# Reshaping a minibinder interface

The target was a putative restriction endonuclease domain-containing protein from Planctomycetaceae: MDDSAKYTADEFLDIRLELPDAGRWTELNQGKIINLDPPDIEHGTIVLNISKVLSVYLHKVNQGYACFDLGLLVRRNPDTVRFPAVSLFNSGKRFEETDKTVSERKPDAVIEIASTNPRRKSMTGHVEDYVSWGIDLIWVIDPDSREVLEYQPVKGSEVIGVQGKLTGKDVLPEFVMPVKDLFAEPDWW

The starting design was a 67-residue minibinder: LREELLKKFKEALESSGDVKNDPKIQDLLQEFKDIINDIQVTRDGAETLLEIFKQQIEEFKKKKKKQ

Modelled complex:
Amino acid sequence: MDDSAKYTADEFLDIRLELPDAGRWTELNQGKIINLDPPDIEHGTIVLNISKVLSVYLHKVNQGYACFDLGLLVRRNPDTVRFPAVSLFNSGKRFEETDKTVSERKPDAVIEIASTNPRRKSMTGHVEDYVSWGIDLIWVIDPDSREVLEYQPVKGSEVIGVQGKLTGKDVLPEFVMPVKDLFAEPDWW
Amino acid sequence: LREELLKKFKEALESSGDVKNDPKIQDLLQEFKDIINDIQVTRDGAETLLEIFKQQIEEFKKKKKKQ
């Protein structure tokens, strides 16, 4: 890969198919392709735990939708594409299911999982992009510390400990989940 | 994309051997079916969920053998 090259989002999406593992677990940072660690067991456990609660919530409110690993074009010229674990939209139409789905629509909330040290190190840049883009609620889940870093416009950042709870604020009305439940062992273990 | 992913979940389960008929593994499959019905997947999301599904089967196998 040419380290001096800067890719547009479209070029990135095309070339990903030629990368190892068909470009799984890559992102675009200001025109540069970045490799991320694959999800590990703790990452997957968190995805399952929050997905169960989201599924119940989305059925209850019967509005909005969520998408796993949706590519988000958060910045242009040079282009940056992030793939948060979950993107949440409290209104609007679901996306077409294609290999190259990248959203230019801003989600109302995003959820990131800092499952490895490289992923954790990348989170500062990710959050800066989401804040600059104007995303109203950002959660970064850290299985190491068993905490959630929550960002909101104006209020800034807050760390929510394992004994606390996530609330959806005005973005996800009535959404509540204890932080400890993110890290619970699945029933089938 | 969703239908293809469900097919791959079932294929992974069929190749799991002795555990495929365990009620807890059937609960696992049902949980993943429910999730992909409610939360949208793209190519990246489908690949992540398939990886997670396989990891959960392997963890179940490990726990069953140790106990």
């Amino acid at each position: 890969m040419d380290d001096s090259a800067k890719y547009t989002a479209d070029e990135f999406l095309d070339i990903r198919l030629e990368l190892p593992d068909a470009g799984r677990w890559t992102e675009l940072n200001q025109g540069k392709i970045i490799n991320l660690d694959p999800p590990d067991i703790e990452h997957g456990t968190i995805v399952l735990n929050i997905s169960k609660v989201l599924s119940v919530y989305l059925h209850k409110v019967n509005q909005g939708y969520a998408c796993f690993d949706l590519g988000l074009l958060v910045r242009r010229n040079p282009d940056t594409v992030r793939f948060p674990a979950v993107s949440l939209f409290n209104s609007g139409k679901r996306f077409e299911e294609t290999d190259k789905t990248v959203s230019e629509r801003k989600p109302d909330a995003v959820i990131e999982i800092a499952s490895t040290n490289p992923r954790r190190k990348s989170m500062t840049g990710h959050v800066e992009d989401y804040v600059s883009w104007g995303i109203d609620l950002i959660w970064v889940i850290d299985p190491d510390s068993r905490e959630v870093l929550e960002y909101q416009p104006v209020k800034g950042s807050e760390v929510i400990g394992v004994q606390g709870k996530l609330t959806g604020k005005d973005v996800l009305p009535e959404f509540v989940m204890p932080v400890k439940d993110l890290f619970a062992e699945p029933d089938w273990w | 994309l969703r239908e293809e992913l469900l097919k791959k979940f079932k294929e992974a389960l069929e190749s799991s051997g002795d555990v495929k008929n365990d009620p807890k593994i059937q609960d696992l499959l049902q949980e993943f079916k429910d999730i992909i019905n409610d939360i949208q997947v793209t190519r990246d999301g489908a690949e992540t969920l398939l990886e997670i599904f396989k990891q959960q089967i392997e963890e179940f196998k490990k726990k069953k053998k140790k106990q």

The binder's second and third helices lay against a target helix carrying L48 and against target W188 and W189, while the loop between them ran along the target's A66–F68 strand. All structures and outcomes were computed by modelling, not measured. Each trial started from the best design so far, called the baseline.

## 1. L49Q

L49->Q altered a third-helix leucine that rested on target F68. Set against the baseline, the variant was a stronger predicted binder and was kept.

The glutamine still touched F68. Elsewhere, binder Q56 gained a hydrogen bond to target T45, but other packing was lost, so the contacts offered no clear explanation.

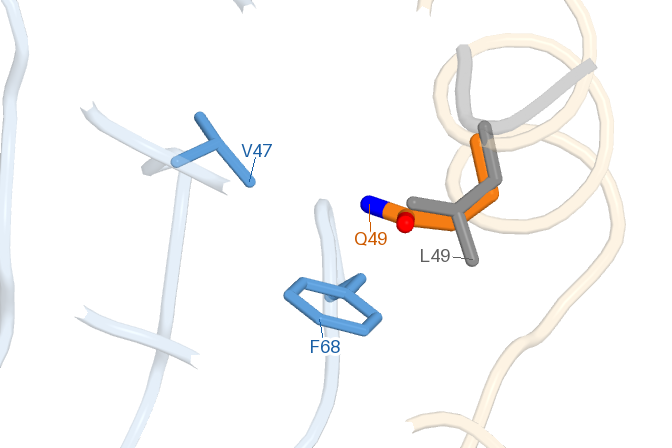
L49->Q beside target V47 and F68, with the old side chain gray, the new one orange and target residues blue. Here and below, any dashes link polar atoms that lie close in one sampled model; some don't hold up in repeat predictions, and the text doesn't count them.

## 2. Q55L/K63R

Q55->L/K63->R changed two third-helix residues. The glutamine had touched target I41 and hydrogen-bonded to the P39 backbone, while the lysine lay against target W189. The predicted outcome was a gain of affinity, and both replacements were carried forward.

The leucine packed against target D40 and I41, and the arginine kept W189 while adding a salt bridge to target E185. Nonpolar packing, charge pairing or both may have helped.

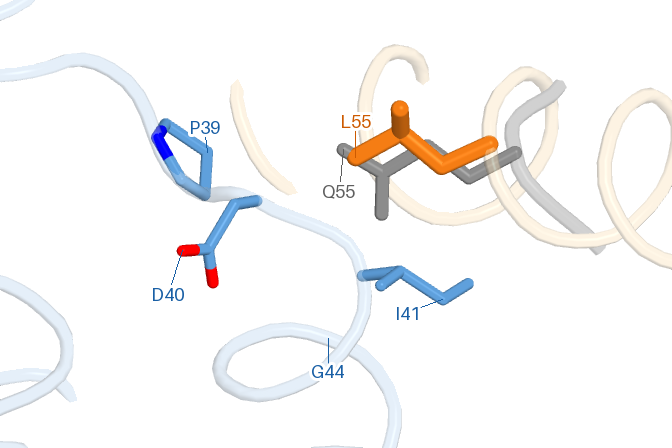
Q55->L with target P39, D40, I41 and G44.

## 3. E31Q

E31->Q neutralized a second-helix glutamate that formed a salt bridge with target K52 and touched W188. It produced roughly equivalent predicted binding, so the baseline stayed.

The glutamine hydrogen-bonded to K52, suggesting that a neutral polar partner could stand in for the charge.

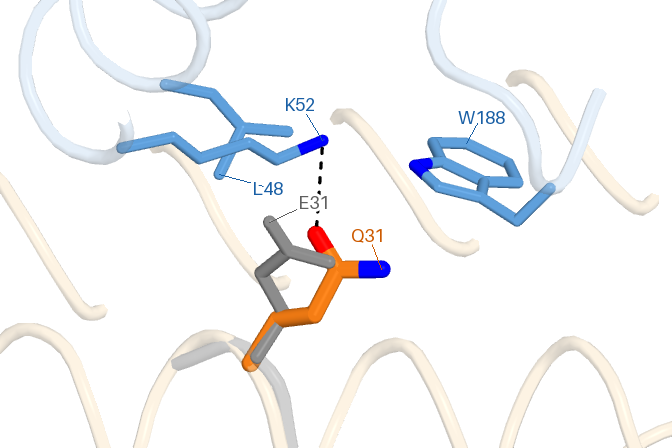
E31->Q with target L48, K52 and W188.

## 4. T48R

T48->R replaced a third-helix threonine that hydrogen-bonded to target W25 and touched D69. With arginine introduced, the modelled complex was far weaker, and the replacement was dropped.

The arginine formed a salt bridge with target D69 but also approached the positively charged target R16. Repulsion and added bulk probably outweighed the new pairing.

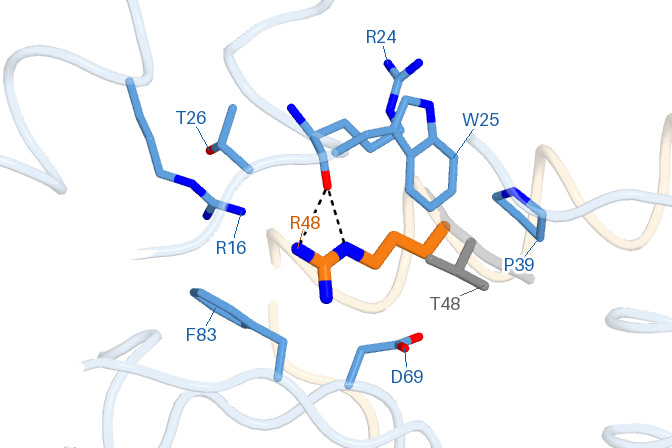
T48->R with target R16, R24, W25, D69 and F83.

## 5. D38E/T42F

D38->E/T42->F lengthened a second-helix aspartate that contacted target S55 and H59, and enlarged a loop threonine that grazed target F68, D69, L70 and T98. Predicted binding placed the pair far below the baseline, which stood.

The variant could not be positioned reliably on the target. The phenylalanine may have lacked room, but there were no trustworthy contacts to confirm this.

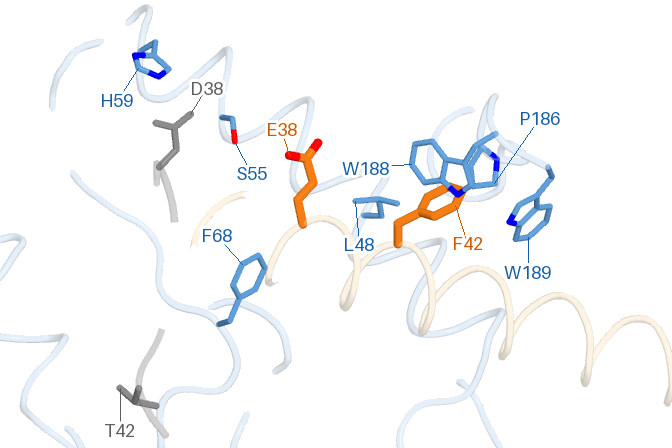
D38->E/T42->F overlaid on the earlier design's pose, with target S55, H59 and F68.

## 6. L28V/D38H/I39V/Q40Y

L28->V/D38->H/I39->V/Q40->Y spanned the second helix and loop. The leucine had touched target W188, and the aspartate target S55 and H59. The isoleucine lay along the target strand, where the glutamine made backbone hydrogen bonds to A66 and F68. Predicted binding deteriorated sharply, and the set was discarded.

Binder Y40 lost the backbone bond to target F68, V39 lost target S51 and C67, and V28 scarcely reached target W188. Poorer strand pairing was a plausible cause, though no replacement was tested alone.

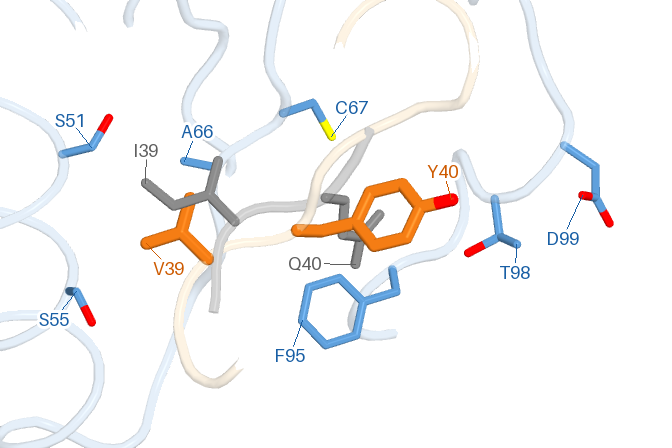
Q40->Y/I39->V with target S51, S55, A66, C67 and F95.

## 7. E47D

E47->D shortened a third-helix glutamate that formed a salt bridge with target R24. The variant was predicted to be about as good a binder as the baseline and was not adopted.

The aspartate touched R24 without the bridge, which suggested that this pairing contributed little.

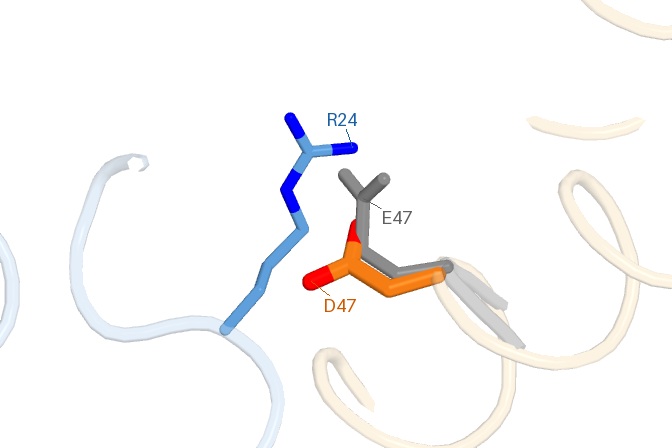
E47->D with target R24.

## 8. R43P/D44Q/E51H/Q56F

R43->P/D44->Q/E51->H/Q56->F reworked the third helix. The arginine had sat near target R16, with which the aspartate formed a salt bridge. The glutamate had touched target W25 and P39, and the glutamine hydrogen-bonded to target T45, W188 and W189. With these replacements, the modelled complex was tighter and became the baseline.

Binder F56 packed among target I41, G44, T45, L48, W188 and W189, a largely nonpolar patch suited to an aromatic ring. The proline met target D99, K100 and T101, and neighboring binder T42 gained hydrogen bonds to the target backbone at F68 and D69. Binder Q44 hydrogen-bonded to target R16, and binder H51 to the target P39 backbone. Burial, new bonds and relief of charge repulsion could all have contributed.

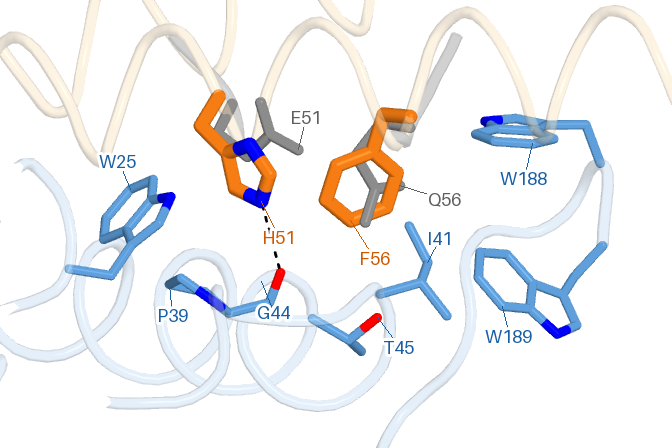
Q56->F/E51->H with target W25, P39, I41, T45, W188 and W189.

## 9. H51V/F56M

H51->V/F56->M exchanged the histidine on target W25 and P39 and the phenylalanine in the nonpolar patch. The prediction was a loss of affinity, and neither was kept.

The valine retained only target W25, while the methionine lost target I41, G44 and W189. The two rings had probably covered these surfaces more fully.

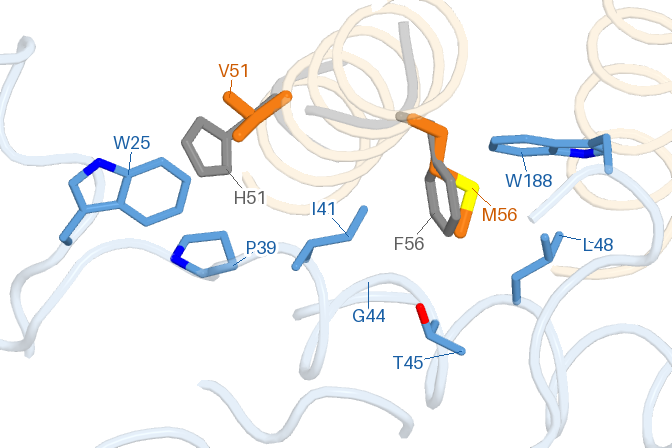
F56->M/H51->V with target W25, P39, I41, L48 and W188.

## 10. L1I/P43R/F56I/E59R

L1->I/P43->R/F56->I/E59->R changed the terminal leucine that brushed target D99, the proline on the target's D99–T101 loop, the phenylalanine in the patch, and a third-helix glutamate on target W188 and W189. Together they produced looser predicted binding and were dropped.

Binder I56 reached only the two tryptophans, R43 found no lasting partner, and T42 lost its bonds to the target backbone. New contacts from binder I1 to target E97 and binder R59 to target I41 apparently did not compensate.

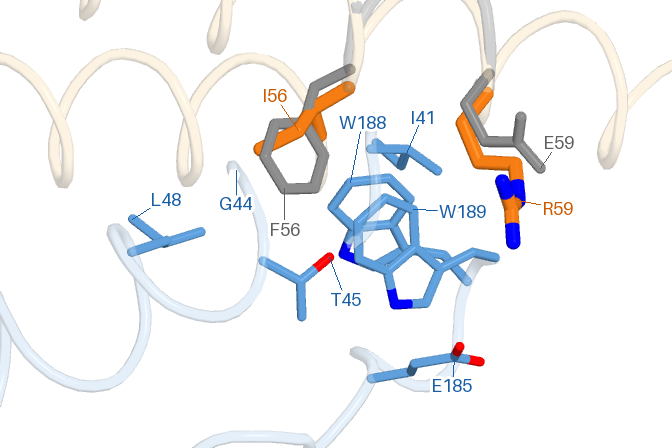
F56->I/E59->R with target I41, L48, E185, W188 and W189.

## 11. P43W/F56Y

P43->W/F56->Y enlarged the proline beside target D99–T101 and added a hydroxyl to the ring in the nonpolar patch. Computed binding fell below that of the baseline, which was retained.

The tyrosine kept most of the packing and hydrogen-bonded to target T45. The tryptophan, however, touched target L17 instead of the loop, and binder T42 again lost its bonds. Either losing the proline or burying a hydroxyl could have been costly.

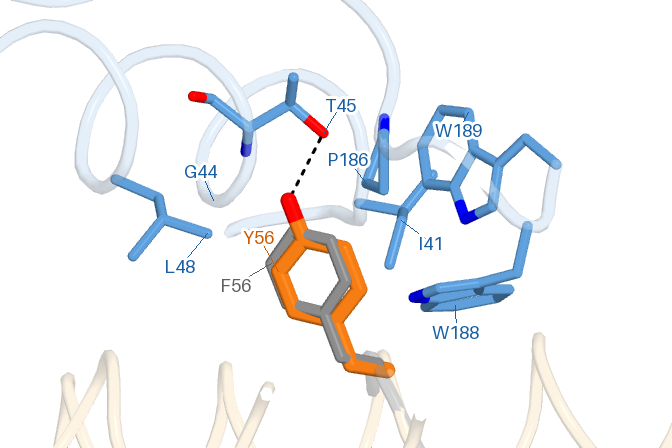
F56->Y with target I41, T45, L48, P186, W188 and W189.

## 12. L1F/I35G

L1->F/I35->G replaced the leucine grazing target D99 and a second-helix isoleucine seated on target L48, S51 and F68. Modelled binding worsened greatly, and the pair was rejected.

The phenylalanine made no stable contact. The glycine formed a backbone hydrogen bond to target S55 but had no side chain to pack. Lost nonpolar contact and a more flexible helix were likely causes.

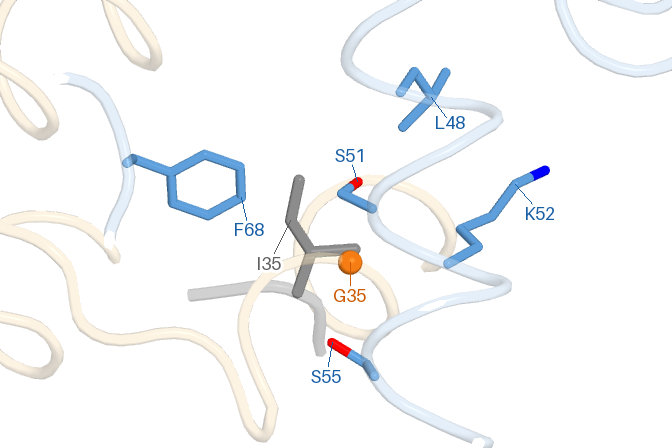
I35->G with target L48, S51, S55 and F68.

## 13. D38Q

D38->Q replaced the aspartate that hydrogen-bonded to target S55 and H59. The variant was a roughly equivalent predicted binder, leaving the baseline unchanged.

The glutamine touched both residues without those bonds, so neither the bonds nor the charge appeared essential.

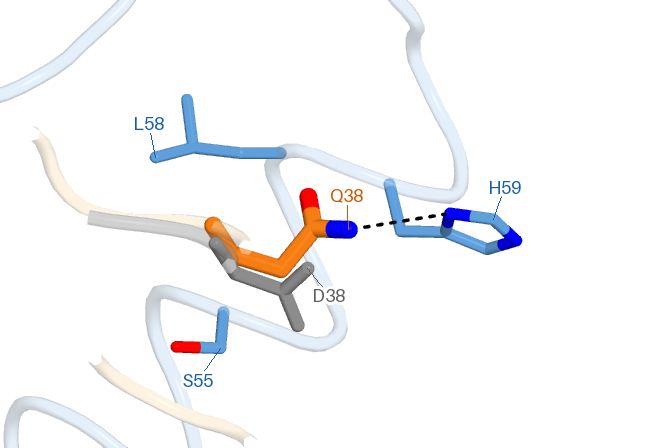
D38->Q with target S55, L58 and H59.

## 14. P43Y/G45E

P43->Y/G45->E changed the proline on target D99–T101 and a third-helix glycine that lightly touched target F68 and D69. The predicted outcome was a large loss of affinity, and both were discarded.

The glutamate formed a salt bridge with target R16 but lay against the like-charged target D69. The tyrosine had no consistent partner, and binder T42 lost its bonds. Crowding at the glycine's position may have compounded the loss of proline.

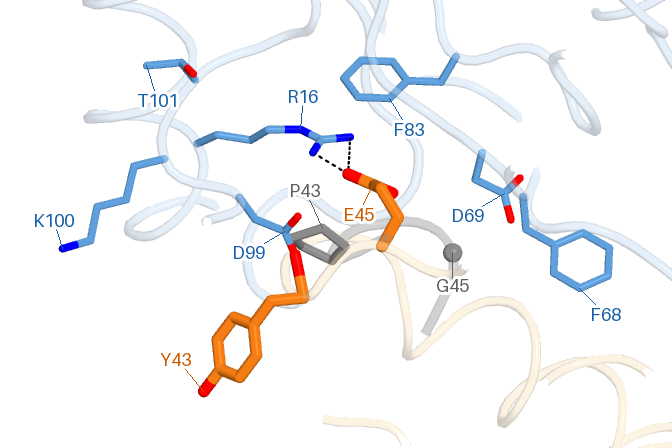
G45->E/P43->Y with target R16, D69, F83 and D99–T101.

## 15. Q40F/G45Y

Q40->F/G45->Y replaced the loop glutamine paired with the target strand and the glycine near target F68 and D69. The pair produced much looser predicted binding and was not kept.

The tyrosine touched target F68 and the phenylalanine target C67, F95, E97 and T98, but both backbone bonds from binder position 40 vanished. The added bulk may have pried the loop from the strand.

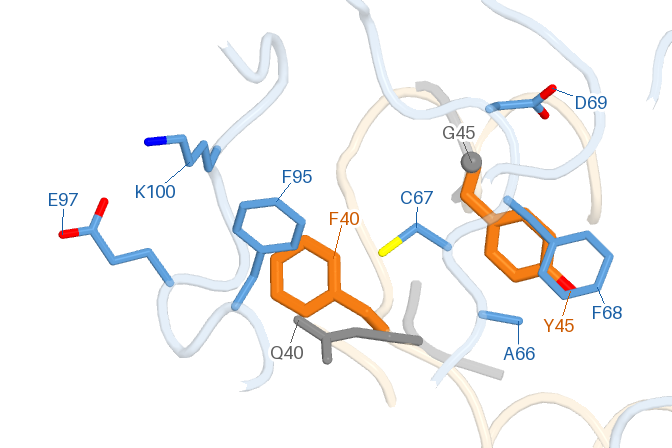
Q40->F/G45->Y with target A66, C67, F68, D69 and F95.

## The final design and what the target favored

The best design came from trial 8 and carried L49->Q/Q55->L/K63->R/R43->P/D44->Q/E51->H/Q56->F. Its predicted binding was far better than the starting design's, and its interface was modelled with confidence.

Final sequence: LREELLKKFKEALESSGDVKNDPKIQDLLQEFKDIINDIQVTPQGAETQLHIFKLFIEEFKKRKKKQ

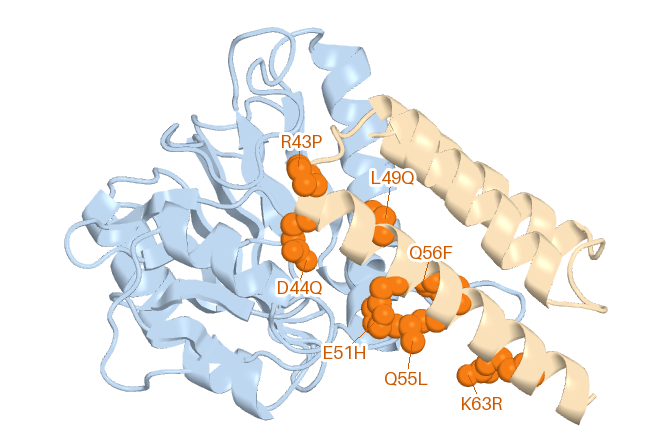
The final complex, with the target pale blue, the binder pale orange and side chains that differ from the start as orange spheres.

The predictions favored a binder loop held close to the target strand, with nonpolar I35 and I39, backbone pairing at Q40, hydrogen bonds from T42, proline at 43 and glycine at 45. Along the binder's third helix, they favored a small polar residue at 48 and phenylalanine at 56, accompanied by Q44, Q49, H51, L55 and R63. Most of these preferences rested on grouped replacements, so individual contributions remained uncertain.

Binder positions 31, 38 and 47 tolerated similar polar side chains. The changes to avoid, according to the predictions, were arginine at 48 and combinations that added bulk at 40, 42, 43 or 45, stripped the side chain from 35, or removed the ring at 56.